The starting design is an 88-residue helical minibinder directed at ribonuclease 3 from Mycoplasma.

Target: MESKLSLEEFLNKSFGLSIKDKNLFIKAFTHSSYKGCNPNFKGDYEKLEFLGDSVIGLAIASELFKKDISLGTISTSKDQIVSGSSLAYVGRKLDFQSYIRVGNSCCVISDSIIEDVYEAFIGAVYCEFGFERAKKIVLSSLWSYFLKGELDFYFDYKTKLNTLVGQKYKARAFYSLMDSFPSKEETITFKVSVSWGDGFRSYGLGTTLKKAEQAAAQAALDTYFSKYK

Starting design: SEFRREVERALLEAMDALKDYARNRSEENLEELREKVEEAVELLSEGSERSREYGEELREAFEKYESGEIGAFEFSIAIKRAIQYMLQ

A model of the two together, with the target as the first chain:
Amino acid sequence: MESKLSLEEFLNKSFGLSIKDKNLFIKAFTHSSYKGCNPNFKGDYEKLEFLGDSVIGLAIASELFKKDISLGTISTSKDQIVSGSSLAYVGRKLDFQSYIRVGNSCCVISDSIIEDVYEAFIGAVYCEFGFERAKKIVLSSLWSYFLKGELDFYFDYKTKLNTLVGQKYKARAFYSLMDSFPSKEETITFKVSVSWGDGFRSYGLGTTLKKAEQAAAQAALDTYFSKYK
Amino acid sequence: SEFRREVERALLEAMDALKDYARNRSEENLEELREKVEEAVELLSEGSERSREYGEELREAFEKYESGEIGAFEFSIAIKRAIQYMLQ
């Protein structure tokens, strides 16, 4: 027998926000499918999402800039942090899916919708409260989960590498098993290389072939695509 | 070599223990992480001067991580640097 908080009460409890423009935040949590079933429809999250994407990017880039890490690591880390899967993970942890409005034809709140709502929410915070308040929320939510290591498991470095190798070298990345050896009876260490064109590029380690390949891809991105043009 | 493989194993196990602890902050997972980091540091300290430098960086990073001064991302960088050195 739990009463659901209103969106305004939820945002006040979760973020300490004293919202004045309630319709702005209702829009941030409204998918376009809601329009067809609801004559009082006052807009969806699409424009706020566009704005929020830029705010999130700046907030994260400014924090990564402060770190003593290579440009390659800054670039790959930013892509990981602001990826759709990361934003969806954070949105679910914040319970955003409980407040999203969708039309009757939308049976499931997808990760894509949650991603868009997180961005739109940050866009709405920016509009009403300015950049510094929006940044504070990004840092206490998205950045915090990244620093805790919770976002590491949700980025596909192999796909990213193949896209960039295709663009720059007109080639595809290939992975080769270089070594495997037991650590303990139930575990095996895999050493994998990645190459494209006519050259070997990087190695990776993992407890499965897939994990070793992702590690090799991450190392290659850090080394060879730190300044992608 | 067998020593290189042993260091590579230890570093990978430390990374996996970090991921386990980041997902579930239990005392058991913290103790596992501590054990794996100590093993990796000890093995690195038995290598070349460069290997010992990576071991010192790893130990210092772990102390900062345990104290809350840095998070799992920053600590993982120290592990990844040591792995990259070994995979040269």

Binder helices 1 and 4 form most of the interface. On helix 1, Arg5 and Glu8 make salt bridges with the target's Asp179 and Lys191, while Leu12 rests on its strands around Leu205. At the start of helix 4, Ala72 shares a backbone hydrogen bond with target Leu147, Phe73 packs against target Ile69, Ser77 and Phe146, and Glu74 pairs with target Lys67. Farther along, Ile83 and Leu87 return to the strands.

All structures and effects described here come from computation, with no measurement behind them. Each variant is compared with the reference, the best design up to that point.

## Positions 51 and 87

Aspartate in place of Ser51, with methionine in place of Leu87, is predicted to be damaging. Position 51, on helix 3, has no steady contact either way. Methionine on helix 4 covers the same target residues as leucine, Lys191 and Tyr203 through Leu205, and binder Gln84 gains a hydrogen bond to the target's Tyr203 backbone. These contacts do not explain the loss.

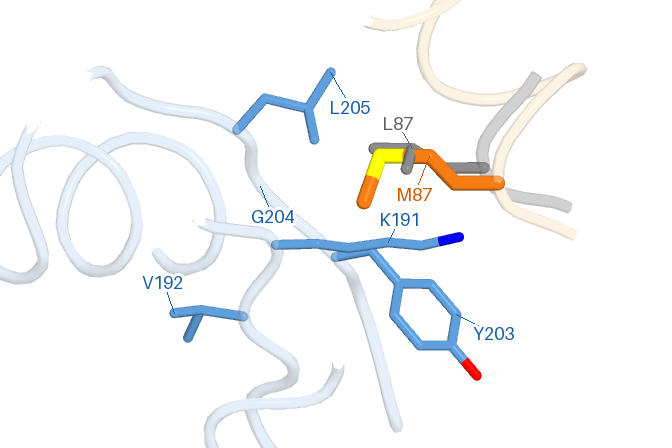
Methionine in place of Leu87 near target Lys191, Tyr203 and Leu205, with the old side chain gray, the new one orange and target residues blue. In every panel, a dashed line is a polar contact in that particular model; the text follows the consensus of the predictions, so the two can differ.

## Positions 22, 23 and 80

Proline in place of Ala22, methionine in place of Arg23 and leucine in place of Lys80 are predicted to be severely damaging, leaving no reliable binding pose. In the reference, Ala22 lies against target Gly149, Arg23 has no steady partner, and Lys80 on helix 4 grazes target Gln218. Proline could distort the end of helix 1, though its effect is not isolated.

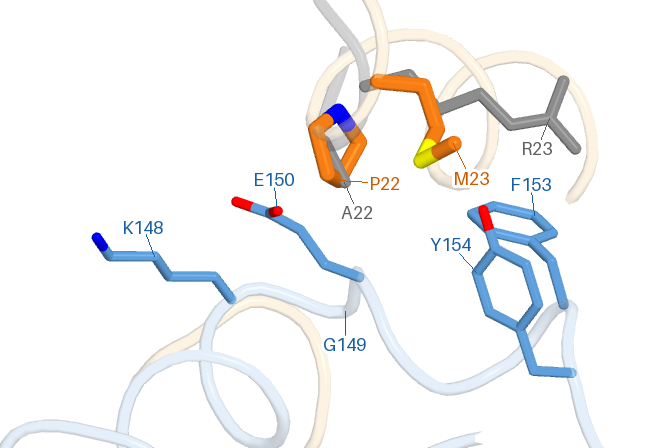
Proline and methionine in place of Ala22 and Arg23, laid onto the earlier pose near target Lys148, Gly149 and Phe153.

## Positions 5, 23 and 74

This variant has serine in place of Arg5, glutamate in place of Arg23 and proline in place of Glu74. It is predicted to be highly damaging, and its placement is uncertain. Serine cannot reproduce the arginine's salt bridge to target Asp179 or its reach across Phe181. Proline removes the charge that paired with target Lys67, so the two main helices each give up a salt bridge.

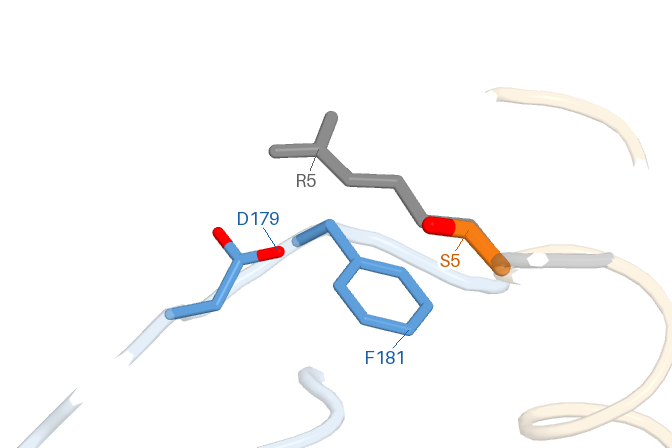
Serine in place of Arg5, laid onto the earlier pose beside target Asp179 and Phe181.

## Positions 81 and 84

Heavy damage is predicted for alanine in place of Arg81 together with lysine in place of Gln84, and no dependable pose emerges. Both sit on helix 4. Arg81 donates a hydrogen bond to the target's Asp68 backbone in the reference, which alanine's side chain cannot do. Gln84 has no steady contact to lose, but the added charge could also be responsible.

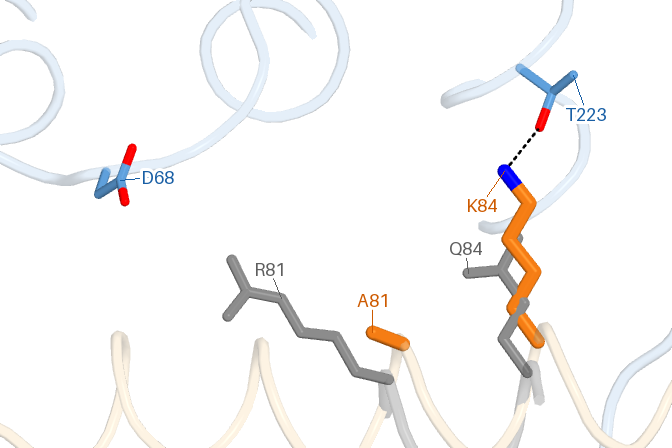
Alanine and lysine in place of Arg81 and Gln84, with target Asp68 and Thr223.

## Positions 5, 25 and 81

Asparagine in place of Arg5, aspartate in place of Arg25 and lysine in place of Arg81 are also predicted to be very damaging, with the pose unresolved. In the reference, these arginines engage target Asp179, the Lys148 backbone and the Asp68 backbone, respectively. Asparagine lacks the charge, aspartate in the loop after helix 1 reverses it, and lysine offers fewer ways to hydrogen bond. Any of these could contribute.

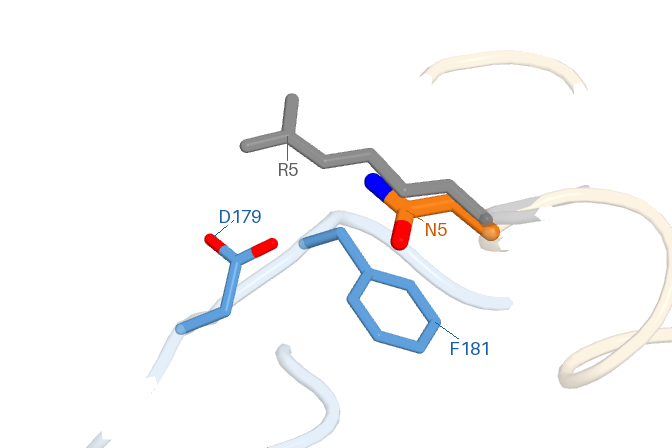
Asparagine in place of Arg5, with target Asp179 and Phe181.

## Positions 19 and 71

Phenylalanine in place of Lys19 and isoleucine in place of Gly71 are predicted to be tolerated, with little net change. On helix 1, a glancing contact with target Asp152 becomes packing on Lys148 and Gly149, while the loop isoleucine settles against target Leu147. Binder Arg23 takes over the bond to Lys148 from Arg25, but Ala22 loses its packing and Ala72 its backbone bond. Gains and losses may cancel, and the starting design remains the reference.

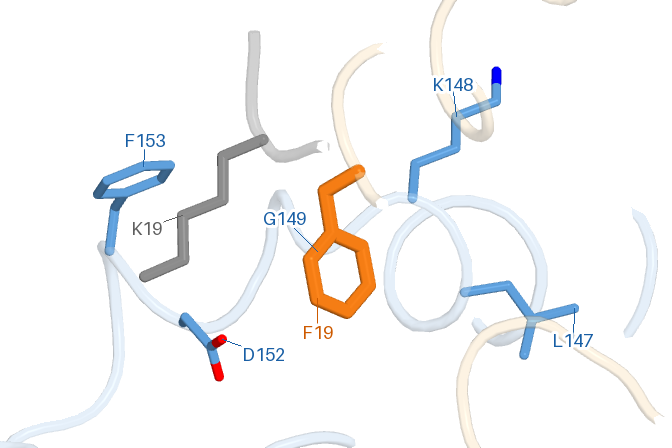
Phenylalanine in place of Lys19 near target Lys148, Gly149 and Asp152.

## Positions 72 and 87

With tyrosine in place of Ala72 and alanine in place of Leu87, the result is predicted to be advantageous, and both swaps enter the reference. Tyrosine keeps the backbone bond to target Leu147, spreads over Lys148, Gly149 and Asp152, and hydrogen bonds to Asp152. A ring with a polar tip plausibly suits this partly charged surface.

At the other end of helix 4, Ala87 covers less than leucine but still touches target Tyr203, and its backbone bonds to target Lys191. Binder Gln84 also bonds to the Tyr203 backbone, and Phe73 reaches target Lys67. The credit cannot be divided between the swaps.

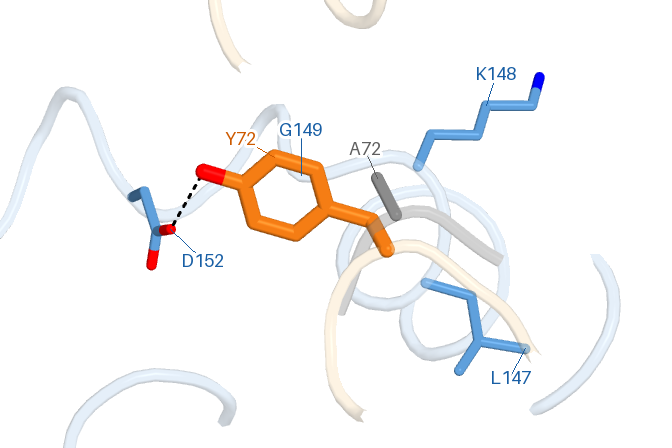
Tyrosine in place of Ala72, with target Leu147, Lys148, Gly149 and Asp152.

## Positions 5 and 71

Lysine in place of Arg5 and lysine in place of Gly71 are predicted to be neutral, so neither is kept. Lys5 preserves the salt bridge to target Asp179 and the packing on Phe181, suggesting that a long, positive side chain suffices. Lys71 leans on target Leu147, while binder Phe73 loses touch with target Lys67.

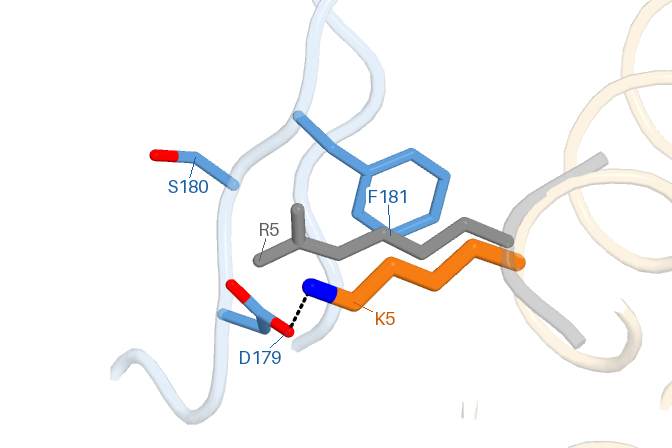
Lysine in place of Arg5 beside target Asp179 and Phe181.

## Positions 9 and 87

Aspartate in place of Arg9, paired with phenylalanine in place of Ala87, is predicted to be tolerated without benefit, and the reference stands. On helix 1, aspartate removes a positive charge close to target Lys184 and hydrogen bonds to Ser183, Thr189 and the Lys184 backbone. Phe87, however, has no steady contact, giving up alanine's hold on target Lys191 and Tyr203. One swap may offset the other.

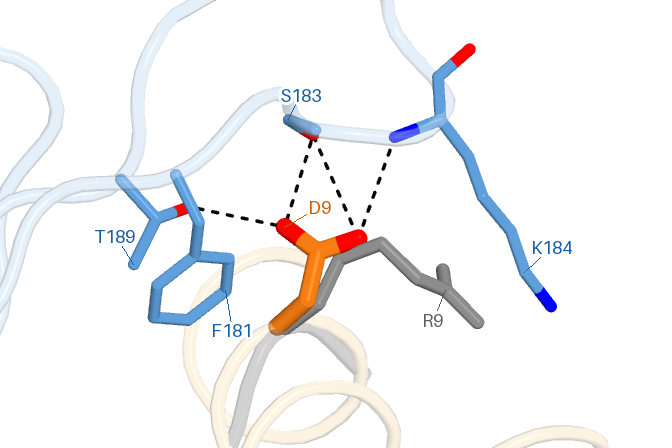
Aspartate in place of Arg9 near target Ser183, Lys184 and Thr189.

## Positions 13, 72 and 83

The combination of glutamine in place of Glu13, phenylalanine in place of Tyr72 and leucine in place of Ile83 is predicted to be strongly damaging. Position 13 stays marginal to the interface. Phenylalanine keeps the ring's packing but lacks the hydroxyl that bonded to target Asp152, which now pairs with binder Lys19. Leu83 only brushes target Leu205, where isoleucine packed, and binder Gln84 loses its bond to target Tyr203. Both the hydroxyl and isoleucine's shape may matter.

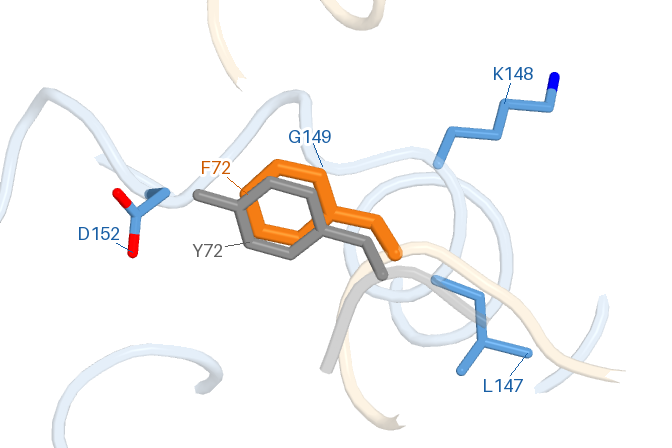
Phenylalanine in place of Tyr72, with target Lys148, Gly149 and Asp152.

## Positions 12 and 39

Phenylalanine in place of Leu12 and arginine in place of Glu39 are predicted to be severely damaging, with no trustworthy pose. Leu12 fits against target Thr189, Leu205 and Gly206, where a ring may be too bulky. Glu39 on helix 2 makes a salt bridge with target Lys184, which arginine would be expected to repel.

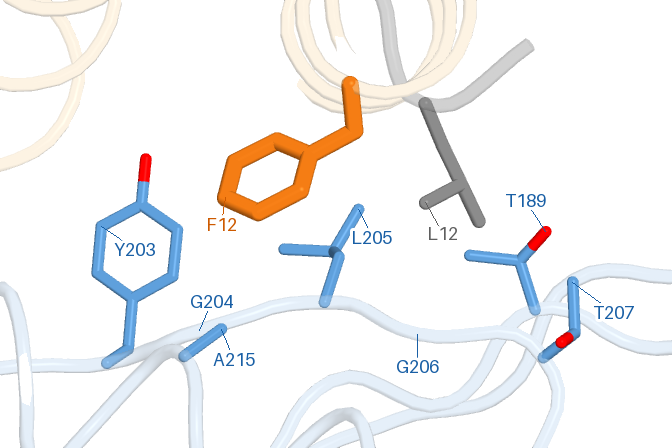
Phenylalanine in place of Leu12 near target Thr189, Leu205 and Gly206.

## Positions 13, 19 and 88

Glutamine in place of Glu13, glycine in place of Lys19 and alanine in place of Gln88 are predicted to be tolerated, leaving the reference unchanged. Gln13 merely skims target Glu185, Gly19 gives up packing on target Phe153, and the terminal alanine loosens contact with target Tyr203. These contacts appear dispensable here. Gln13 also looks a less likely cause of the earlier damage than its companions, Phe72 and Leu83.

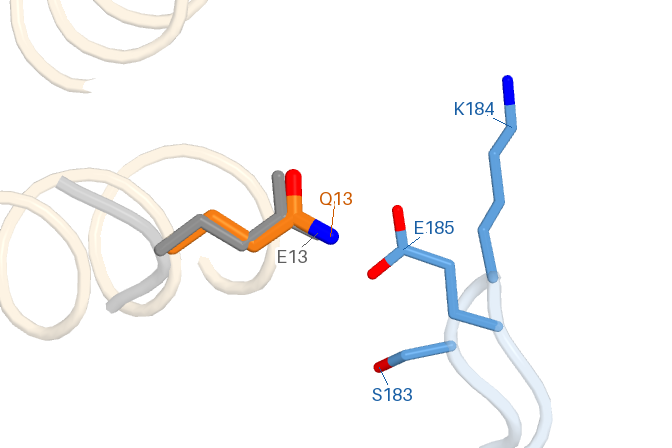
Glutamine in place of Glu13 near target Ser183, Lys184 and Glu185.

## Positions 13, 16 and 72

A large damaging effect is predicted for threonine in place of Glu13, serine in place of Asp16 and glutamate in place of Tyr72. The helix 1 swaps lose only faint contacts, with target Ser183, Lys184 and Thr207. Glu72 loses the ring's packing and the hydrogen bonds to target Leu147 and Asp152, and binder Arg25 releases target Lys148. An acid near Asp152 is the likeliest cause, though it is not tested alone.

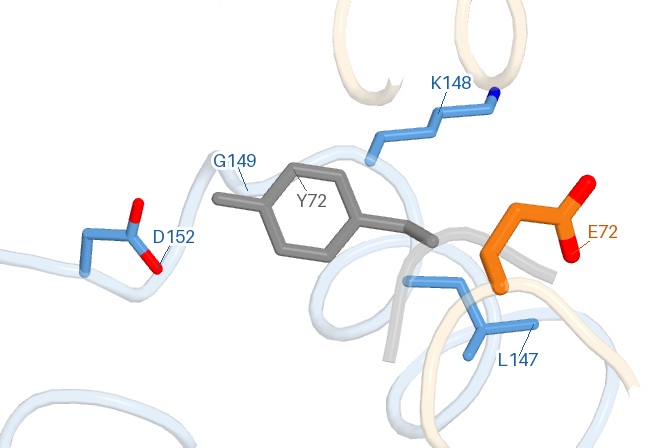
Glutamate in place of Tyr72, with target Leu147, Lys148 and Asp152.

## Positions 71, 80 and 84

Alanine in place of Gly71, methionine in place of Lys80 and asparagine in place of Gln84 are predicted to be highly advantageous, and all are carried forward. Met80 packs along the target helix at Gln218, Ala219 and Asp222, where lysine only grazed Gln218. Its flexible, uncharged chain may lie against that surface more readily. The shorter Asn84 keeps the bond to the target's Tyr203 backbone and the contact with Ala219, and adds Ser202. Binder Arg81 gains a salt bridge with target Asp222, although Phe73 leaves target Ser77.

Ala71 touches target Leu147, but isoleucine and lysine did so in variants that brought no gain. This points tentatively to the helix 4 swaps.

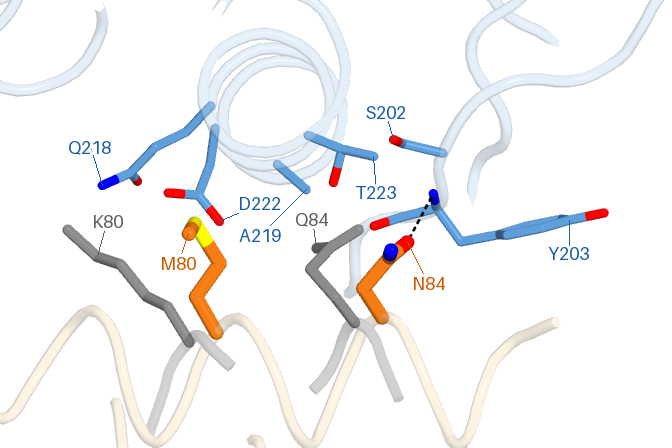
Methionine and asparagine in place of Lys80 and Gln84, with target Ser202, Tyr203, Gln218, Ala219 and Asp222.

## Positions 15, 24 and 88

Valine in place of Met15, aspartate in place of Asn24 and alanine in place of Gln88 are predicted to be very damaging. Neither position 15 on helix 1 nor position 24 in the following loop has a steady target contact, and Ala88 still packs on target Tyr203. Elsewhere, binder Tyr72 loses its bond to target Asp152, and binder Arg4 approaches the like-charged target Lys191. The effect may be indirect, since the swapped residues' own contacts do not explain it.

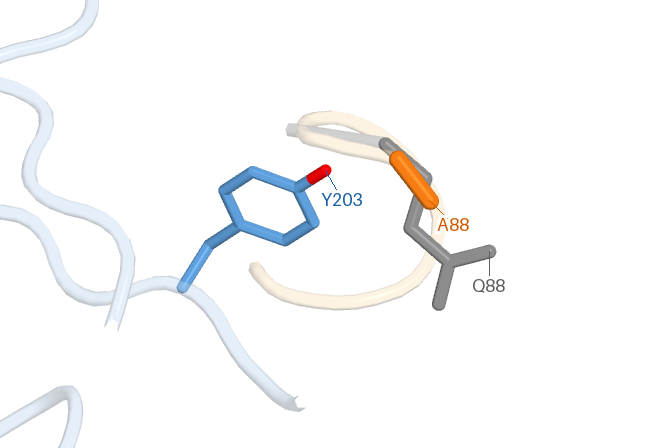
Alanine in place of Gln88 beside target Tyr203.

## The resulting design

The best design differs from the start by Ala71, Tyr72, Met80, Asn84 and Ala87. It is predicted to be far better, with a confidently modelled interface.

Final design: SEFRREVERALLEAMDALKDYARNRSEENLEELREKVEEAVELLSEGSERSREYGEELREAFEKYESGEIAYFEFSIAIMRAINYMAQ

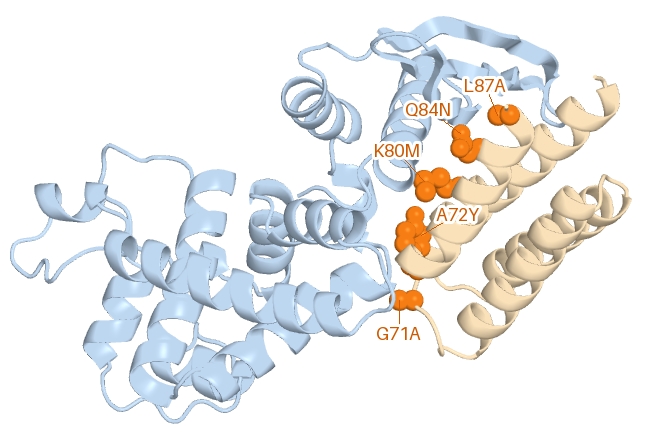
The final complex, with the target pale blue, the binder pale orange and side chains that differ from the start as orange spheres.

## What this target wants

Every variant combines swaps, so preferences at single positions are inferences. On helix 4, the predictions favor tyrosine at 72, able to pack and hydrogen bond at target Asp152, and methionine at 80 against the target helix. They also favor Asn84 bonding to the target's Tyr203 backbone, Ile83 on target Leu205, and a small residue at 87. Phe73 and Glu74 hold the region around target Lys67, and Arg81 pairs with target Asp222.

Elsewhere, the favored designs keep a long, positive side chain at 5 for target Asp179 and leucine at 12 on the strands. Acids at 8 and 39 meet target Lys191 and Lys184, and Arg25 bonds to the target's Lys148 backbone. Positions 19 and 71 appear permissive.

The predictions argue against prolines in the contacting helices, an acid or a ring without a hydroxyl at 72, extra bulk at 12, and removing or reversing paired charges. Positions that never touch the target, such as 15 and 24, should not be assumed free to change.